Redesigning a minibinder for a MarR family regulator

The target was a DNA-binding MarR family transcriptional regulator from Actinomycetes.

Target sequence: MTHDTPPGSARPDHTARDLRIAVGRLARQIRRLYGVADSASDLTFTELAVLSRLHRRGPSTSAELADSEQITPQAIGTTLGALARRDLIAREPDPRDGRKIVSRLTEAGLRAHDDRTQAVTERLERALGDALDDRERRLLAEALPLLERVADRL

Starting binder: MRKLSDSEKFRIELELEKKFEKAQKKYRRFLSKLVDKGIISQRESDNYFMNFVSKLDKRFDVIVENL

In silico complex, binder last:
């Protein structure tokens, strides 16, 4: 007589469902923390979101940024102008297609992006320290590359 | 009424997520047009959008918890 697999075993259906639920809930909580940080910022949410997109994806055209943010071409143009006047981005010809202009983060733009995430990261660090011991935090840290590999395949 | 299976709950959750994403995209585009017309500022538009997203996130959690 064979034994049933113990509860919590990594069967495909349970792991995928549990991952979707846990990651989705955590992502919504992190979004709320970003909202609090943004409300205290001198920059608008749209300006901060553009900096974040440039950090994550690198130099981007205005059309790509407008599509990413789901705003009008006029609104993205105004946003990029404001960021450029503050020296948070620089506009350059695309090295692969000189007809295209891309925006990239300056060093100051990177610092503005990093300042945005600092309060969120500090809150997360506190929650991790309160909820997990050192071994559990290491286990979580070791699992992060696995999540990245899964995300790359979606 | 009857109890929902895990599969039925998952399907409802997925559909709700898609509907909320569409609503968020439509609202942001609408707010962006109001900014273009000078009716609201970009900061006002961002505040309205962030509040809308926050309310939808809370509503999503409540609905899913009561499935």
């Amino acid at each position: 007589m064979t034994h049933d697999t113990p509860p919590g075993s990594a069967r495909p259906d349970h792991t995928a469902r549990d991952l979707r639920i846990a990651v989705g809930r955590l992502a919504r909580q992190i979004r709320r923390l970003y909202g609090v940080a943004d409300s205290a910022s001198d920059l608008t949410f749209t300006e901060l979101a553009v900096l974040s997109r440039l950090h994550r994806r690198g130099p981007s055209t205005s059309a790509e940024l407008a599509d990413s943010e789901q705003i009008t071409p006029q609104a993205i143009g105004t946003t990029l102008g404001a960021l450029a006047r503050r020296d948070l981005i620089a506009r350059e010809p695309d090295p692969r297609d000189g007809r295209k202009i891309v925006s990239r983060l300056t060093e100051a733009g990177l610092r503005a992006h990093d300042d945005r995430t600092q309060a969120v990261t500090e809150r997360l660090e506190r929650a991790l320290g309160d909820a997990l011991d050192d071994r559990e935090r290491r286990l979580l840290a070791e699992a992060l590359p696995l999540l990245e590999r899964v995300a790359d395949r979606l | 009424m009857r109890k929902l299976s895990d599969s039925e709950k998952f399907r409802i959750e997925l559909e709700l997520e898609k509907k909320f994403e569409k609503a968020q995209k439509k609202y942001r585009r609408f707010l962006s047009k109001l900014v273009d017309k000078g009716i609201i500022s970009q900061r006002e538009s961002d505040n309205y959008f962030m509040n809308f997203v926050s309310k939808l996130d809370k509503r999503f959690d409540v609905i899913v918890e009561n499935l």

Every structure here is a computed model, and every binding outcome is a prediction drawn from those models, not a measurement.

Trial 1. The replacements K25R and R29E in the binder's first helix, with R43D in its second, sharply decreased predicted affinity. In the starting design, K25 and R29 lay against Q70 in a target loop, and R29 also hydrogen-bonded to it. The binder's R43 reached another loop, touching T44 and bonding to the backbone of D42. The variant could not be placed reliably on the target. An aspartate there could neither donate that bond nor sit comfortably near an acidic residue, though any of the replacements may have contributed.

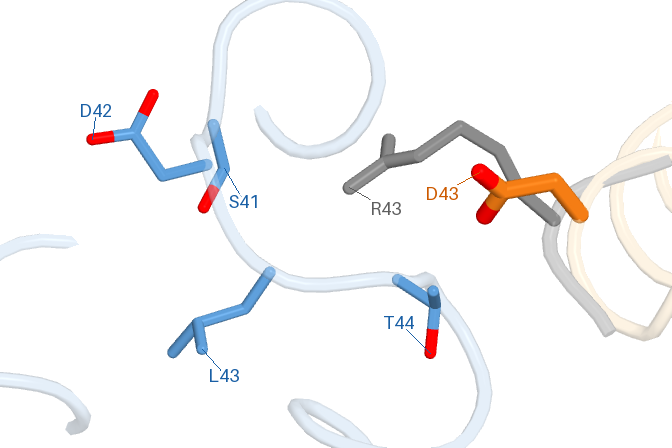
R43D near target S41, D42, L43 and T44, with the old side chain gray, the new one orange and the target's residues blue. Each close-up shows one of several predicted models, with close polar atoms joined by dashes; the text follows the consensus of the predictions, so the two can differ.

Trial 2. With D46Y and D57E, both in the second helix, predicted affinity fell far below that of the starting design. The binder's D46 had nestled against target F45 and T46, bonding to their backbone and to the threonines T44 and T46. Binder D57 had formed a salt bridge with target R31. No trustworthy complex emerged. A bulky tyrosine probably could not reproduce the close bonding of a small carboxylate, and glutamate may have carried the right charge at the wrong distance.

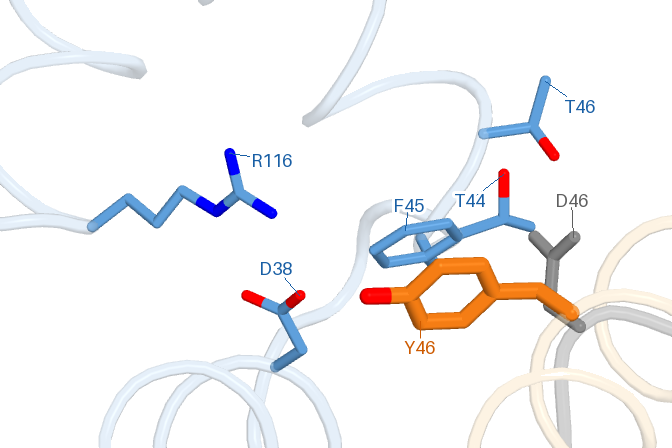
D46Y laid onto the earlier design's pose, with target D38, T44, F45, T46 and R116.

Trial 3. D57R, F60L and D61S, toward the end of the second helix, brought a large decrease in predicted affinity. All three original side chains had met target R28: D57 and F60 rested against it, and D61 paired with its charge. D57 also paired with target R31. The variant's position was uncertain, but removing acids and adding an arginine opposite an arginine-rich helix likely turned attraction into repulsion.

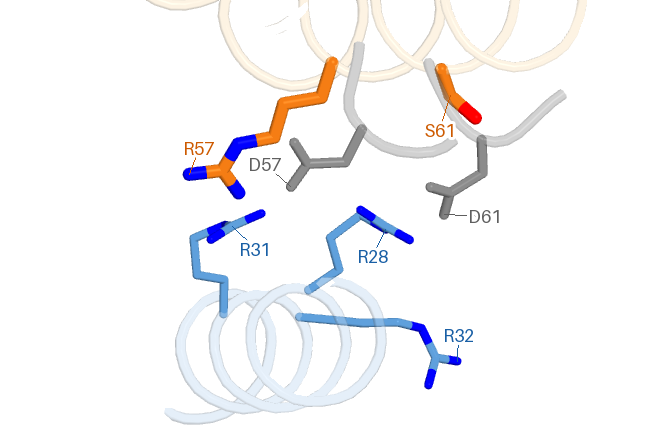
D57R and D61S facing target R28, R31 and R32.

Trial 4. R28A and S32D in the first helix were combined with D46T in the second, and predicted affinity dropped steeply. The binder's R28 had tied several parts of the target together, lying against F45 and I71, hydrogen-bonding to T46, and engaging both the charge and the backbone of E69. Binder S32 had bonded to target T72. Alanine could not do the arginine's work, and threonine lacked the charge of D46. With so much altered and no dependable pose, the loss could not be assigned to one replacement.

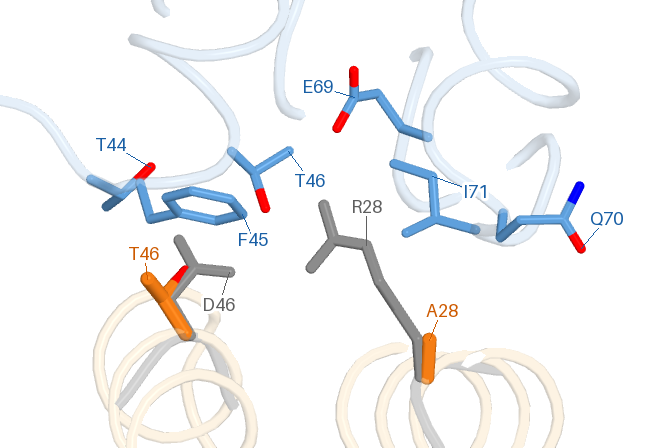
D46T and R28A laid onto the earlier design's pose, with target T44, F45, T46, E69, Q70 and I71.

Trial 5. F10D and D36T in the first helix, plus D61Y in the second, decreased predicted affinity. The binder's F10 had leaned on target R20, and the new aspartate formed salt bridges with R17 and R20. Binder T36 kept the hydrogen bond to target T72 but no longer packed against it. Y61 touched target R25 and exchanged the salt bridge to target R28 for a hydrogen bond. Nearby, binder D57 lost target R31, although binder E17 picked up target R28. The new charge pairs apparently did not make up for what was disturbed.

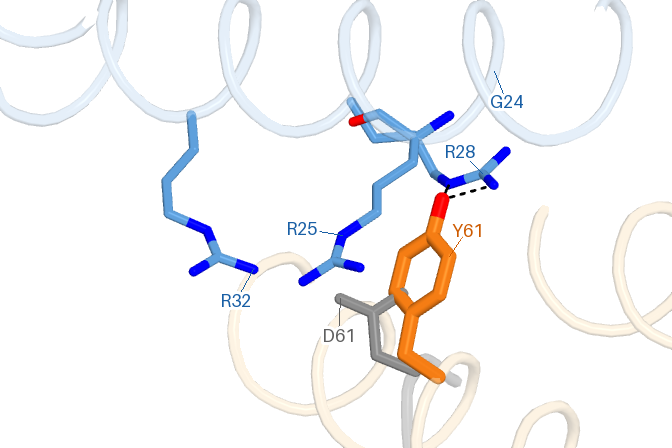
D61Y among target G24, R25, R28 and R32.

Trial 6. Predicted affinity also decreased with F10K and R43M, one in each helix. Neither new side chain held a steady contact, so the binder gave up its packing on target R20 and its hold on the loop at D42 and T44. Lysine was plausibly unwelcome beside the target's arginines, and methionine had no polar group to donate to a backbone carbonyl.

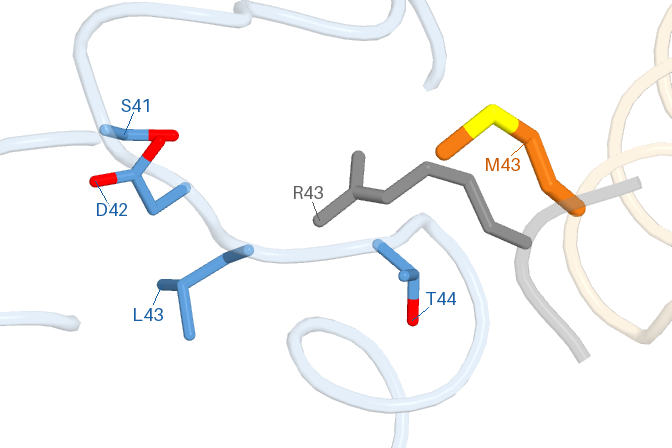
R43M beside target S41, D42, L43 and T44.

Trial 7. The next variant carried K25A in the first helix and R43A and K58M in the second, and its predicted affinity was lower than the starting design's. Binder A25 still touched target Q70, and position 58 had no lasting contact before or after. The clearest difference was at binder position 43, where alanine lost the contacts with target D42 and T44. As in trial 6, this suggested a role for the arginine without isolating it.

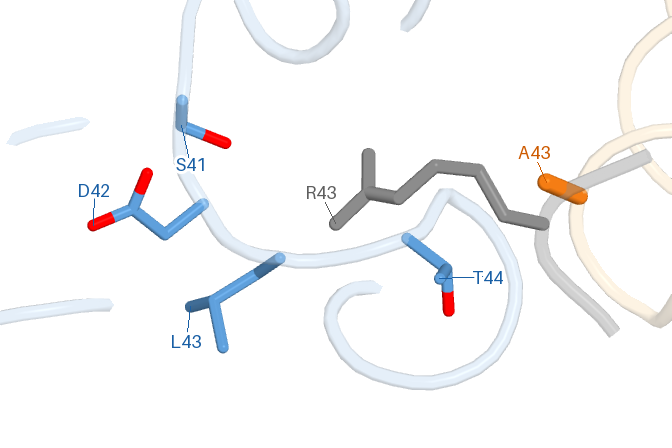
R43A with target S41, D42, L43 and T44.

Trial 8. D6E and F10L in the first helix, together with F60Y in the second, increased predicted affinity, and this design became the running best. The binder's D6 had made no steady contact, whereas the longer glutamate reached target R17 and formed a salt bridge. L10 only grazed target R20, where phenylalanine had packed, and Y60 stayed against target R28. Binder V64 also settled onto target I21. The added reach of E6 was an appealing explanation, but the three replacements were tested and carried forward together.

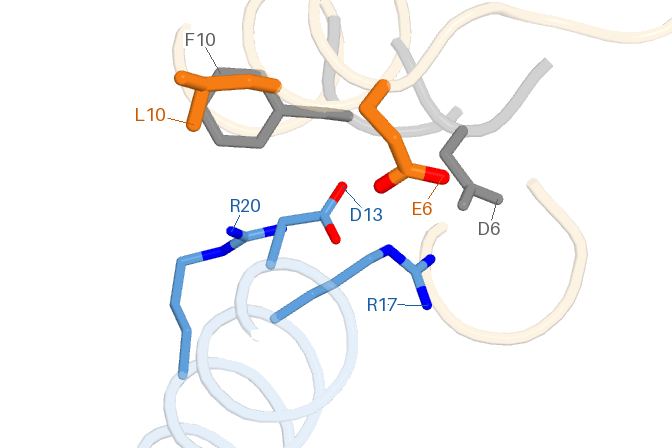
D6E and F10L near target D13, R17 and R20.

Trial 9. R28M and K33Q in the first helix, with D57A in the second, left predicted affinity far below the running best. The binder's K33 had hardly touched target T72, so it probably mattered least. Methionine kept much of the length of binder R28 but could not supply its polar bonds to target T46 and E69. Alanine removed the charge that had paired D57 with target R31. Either loss might explain why no convincing binding pose was found.

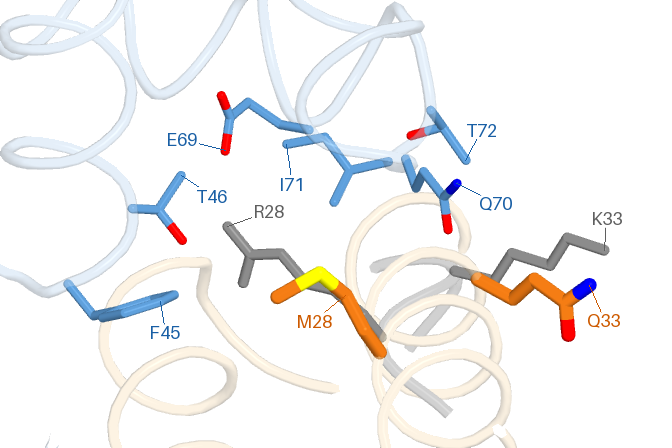
R28M and K33Q with target F45, T46, E69, Q70, I71 and T72.

Trial 10. Predicted affinity increased with F49Y and M50L, neighbors in the second helix, and both were carried into a new running best. The old and new side chains all packed on target F45, though leucine dropped methionine's contact with G35. In the first helix, binder R28 shifted its packing from target F45 to Q70, and the backbone of binder R29 bonded to that of Q70. An aromatic ring and a compact hydrophobic side chain may have seated the binder better around F45, but the contacts offered no clear explanation.

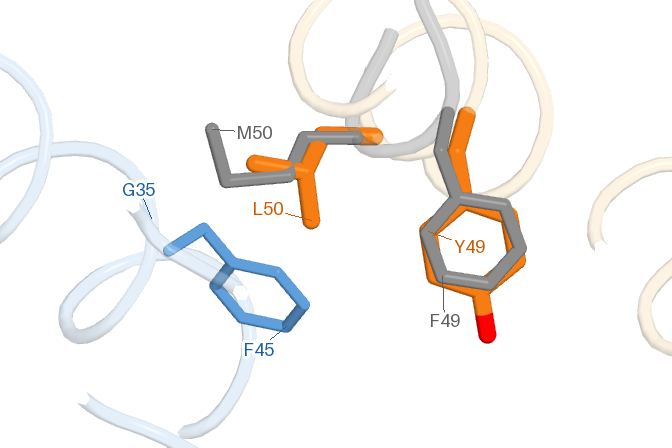
M50L and F49Y beside target G35 and F45.

Trial 11. Introducing D46W, D57Q and K58V into the second helix greatly decreased predicted affinity. The binder's D46 had been bonding to the backbone of target F45 and T46, a job for which tryptophan was presumably too large and chemically unsuited. Glutamine removed the charge that D57 offered target R31, while K58 had only brushed target R32. As with the earlier replacements at positions 46 and 57, the complex could not be modeled with confidence.

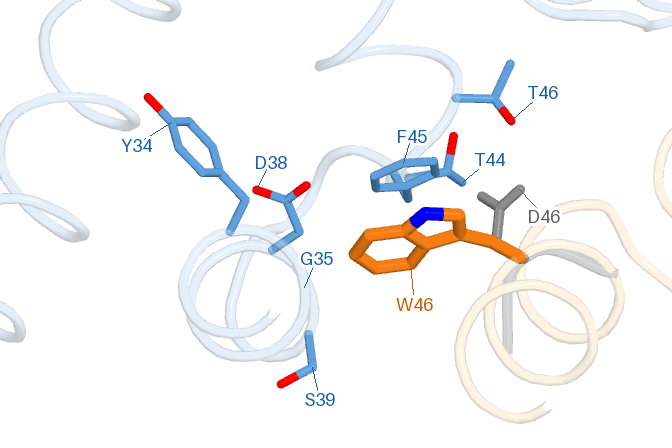
D46W laid onto the earlier design's pose, with target Y34, G35, D38, S39, T44, F45 and T46.

Trial 12. L10N in the first helix, with L50E and D61Q in the second, produced a large decrease in predicted affinity. Binder N10 gained a hydrogen bond to target R20, but binder E6 lost its salt bridge to R17. E50 still touched target F45, placing a charge where leucine had offered a nonpolar surface, which was likely costly. Q61 rested on target R25 and no longer paired with target R28. Binder D57 took over that pairing and let go of target R31.

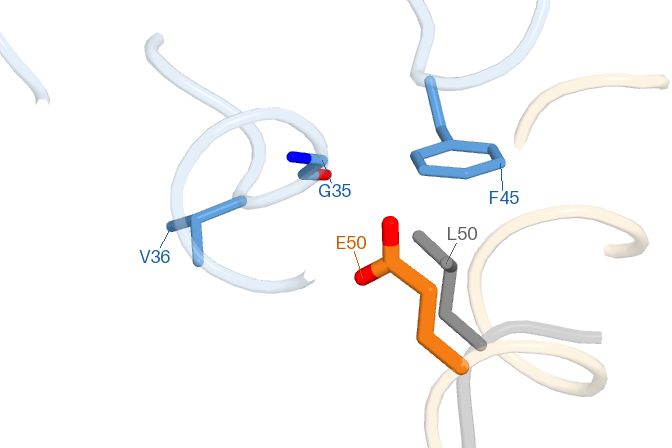
L50E near target G35, V36 and F45.

Trial 13. R43D and D61I, both in the second helix, decreased predicted affinity relative to the running best. Binder D43 lost the bond to the backbone of target D42 and scarcely reached T44. I61, like glutamine before it, lay against target R25. Once again binder D57 switched its salt bridge from target R31 to target R28, and binder E6 lost R17. The repeated shift suggested that the acid at 61 left D57 free to serve R31. Because this variant still had a defined pose, R43D alone probably did not account for the collapse in trial 1.

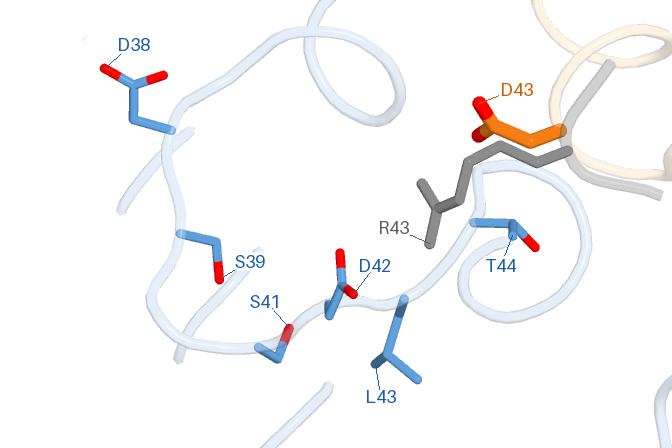
R43D with target D38, S39, S41, D42, L43 and T44.

Trial 14. With R29M in the first helix and K58D and E65Q in the second, predicted affinity increased, and all three entered the running best. Binder M29 gave up arginine's side-chain bond to target Q70 but kept the backbone bond and spread along Q70, I71 and T72. D58 formed a salt bridge with target R32, which the like-charged lysine had only skimmed, and binder S54 gained hydrogen bonds to the same arginine. Q65 surrendered a salt bridge with target R25. Broader packing and better charge matching probably outweighed that loss, although their shares were unknown.

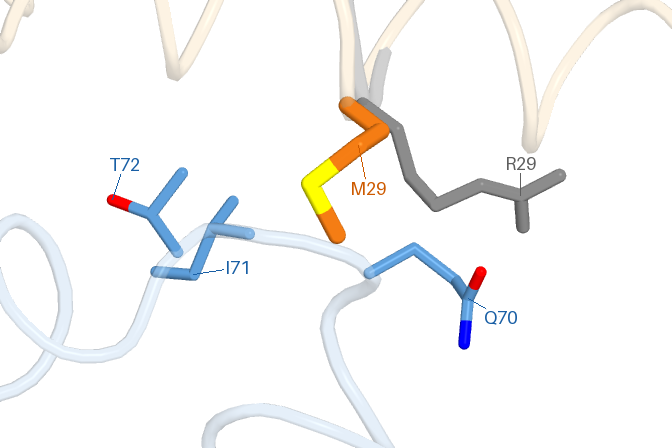
R29M along target Q70, I71 and T72.

Trial 15. K19R and Q24A in the first helix, plus S54N in the second, left predicted affinity about the same, and they were not adopted. Binder position 19 had no steady target contact with either side chain, and Q24 had only a marginal one with target R31 to lose. N54 preserved serine's hydrogen bonds to target R32 and added some packing. Little changed at the interface, consistent with the outcome.

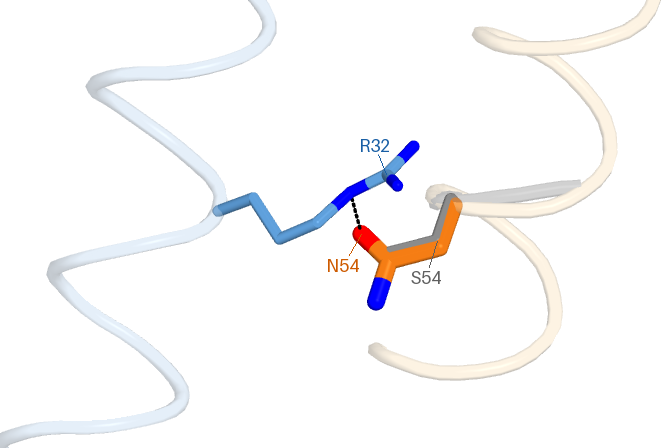
S54N beside target R32.

Trial 16. Predicted affinity decreased drastically after E6V and R28E in the first helix and Y60W in the second. Valine could not keep the salt bridge from binder E6 to target R17, and tryptophan enlarged the ring that had rested on target R28. Reversing the charge of the binder's own R28 set an acid where it would be expected to repel target E69. That seemed the likeliest cause, though the model gave no reliable arrangement to inspect.

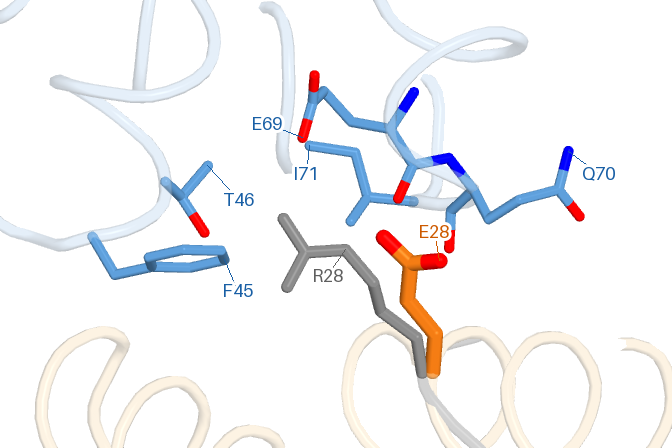
R28E laid onto the earlier design's pose, with target F45, T46, E69, Q70 and I71.

Trial 17. L10I, K33R and D36N, all in the first helix, decreased predicted affinity. Binder I10 only grazed target R17 and R20, whereas leucine had packed on R20 in the running best. R33 remained as marginal at target T72 as lysine had been. N36 bonded to target Q74 but left T72, and binder M29 lost its backbone bond to target Q70. A looser hold on this loop may explain the result.

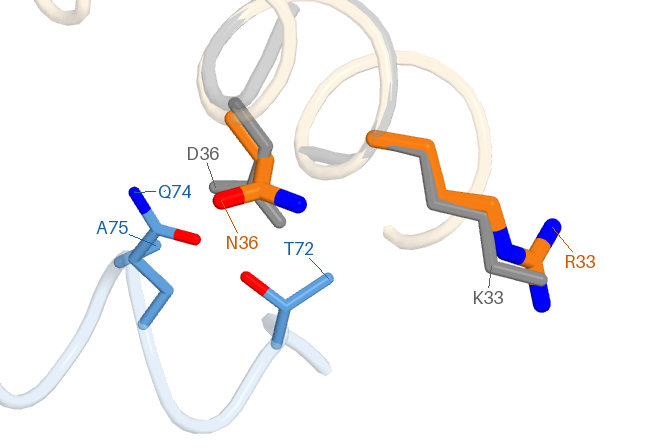
D36N and K33R near target T72, Q74 and A75.

The best design overall came from trial 14. It carried D6E, F10L, R29M, F49Y, M50L, K58D, F60Y and E65Q, and its predicted affinity was far higher than the starting design's, with a confidently modeled interface.

Final binder: MRKLSESEKLRIELELEKKFEKAQKKYRMFLSKLVDKGIISQRESDNYYLNFVSKLDDRYDVIVQNL

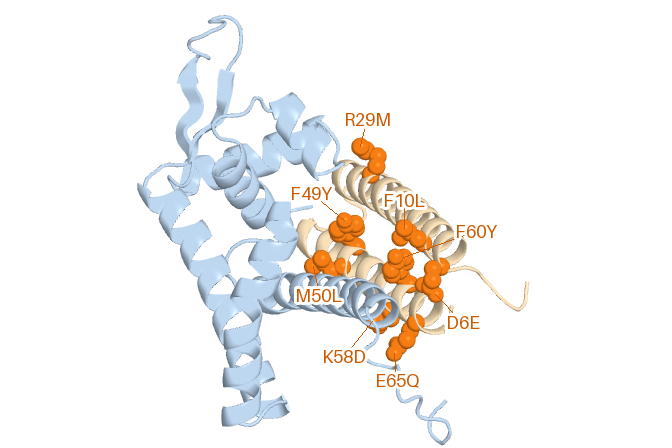
The whole final complex, with the target pale blue, the binder pale orange and side chains that differ from the start as orange spheres.

The predictions favor a binder anchored by an arginine at 28, reaching target E69 and T46, and an aspartate at 46, bonding to the backbone of target F45 and T46. Beside them, they favor tyrosine at 49 and leucine at 50 against target F45, and arginine at 43 to hold the backbone near target D42. Along the target's Q70 to T72 loop, the preferred set was methionine at binder position 29 for packing, with serine at 32 and aspartate at 36 for hydrogen bonds.

Opposite the target's arginine-rich helix, the models favor well-placed acids: binder E6 for target R17, E13 for R20, D61 for R28, D57 for R31 and D58 for R32. Binder L10, Y60 and V64 supplied packing there, and either serine or asparagine served at 54.

The predictions argue against replacing binder R28, D46 or D57, even with glutamate at 57, since every such variant lost a reliable pose. They also discourage removing the charge at 43 or 61, putting an acid at 50, or adding positive charge opposite the target's arginines. Because the replacements always came in groups, these preferences are inferences about individual positions and remain to be tested by experiment.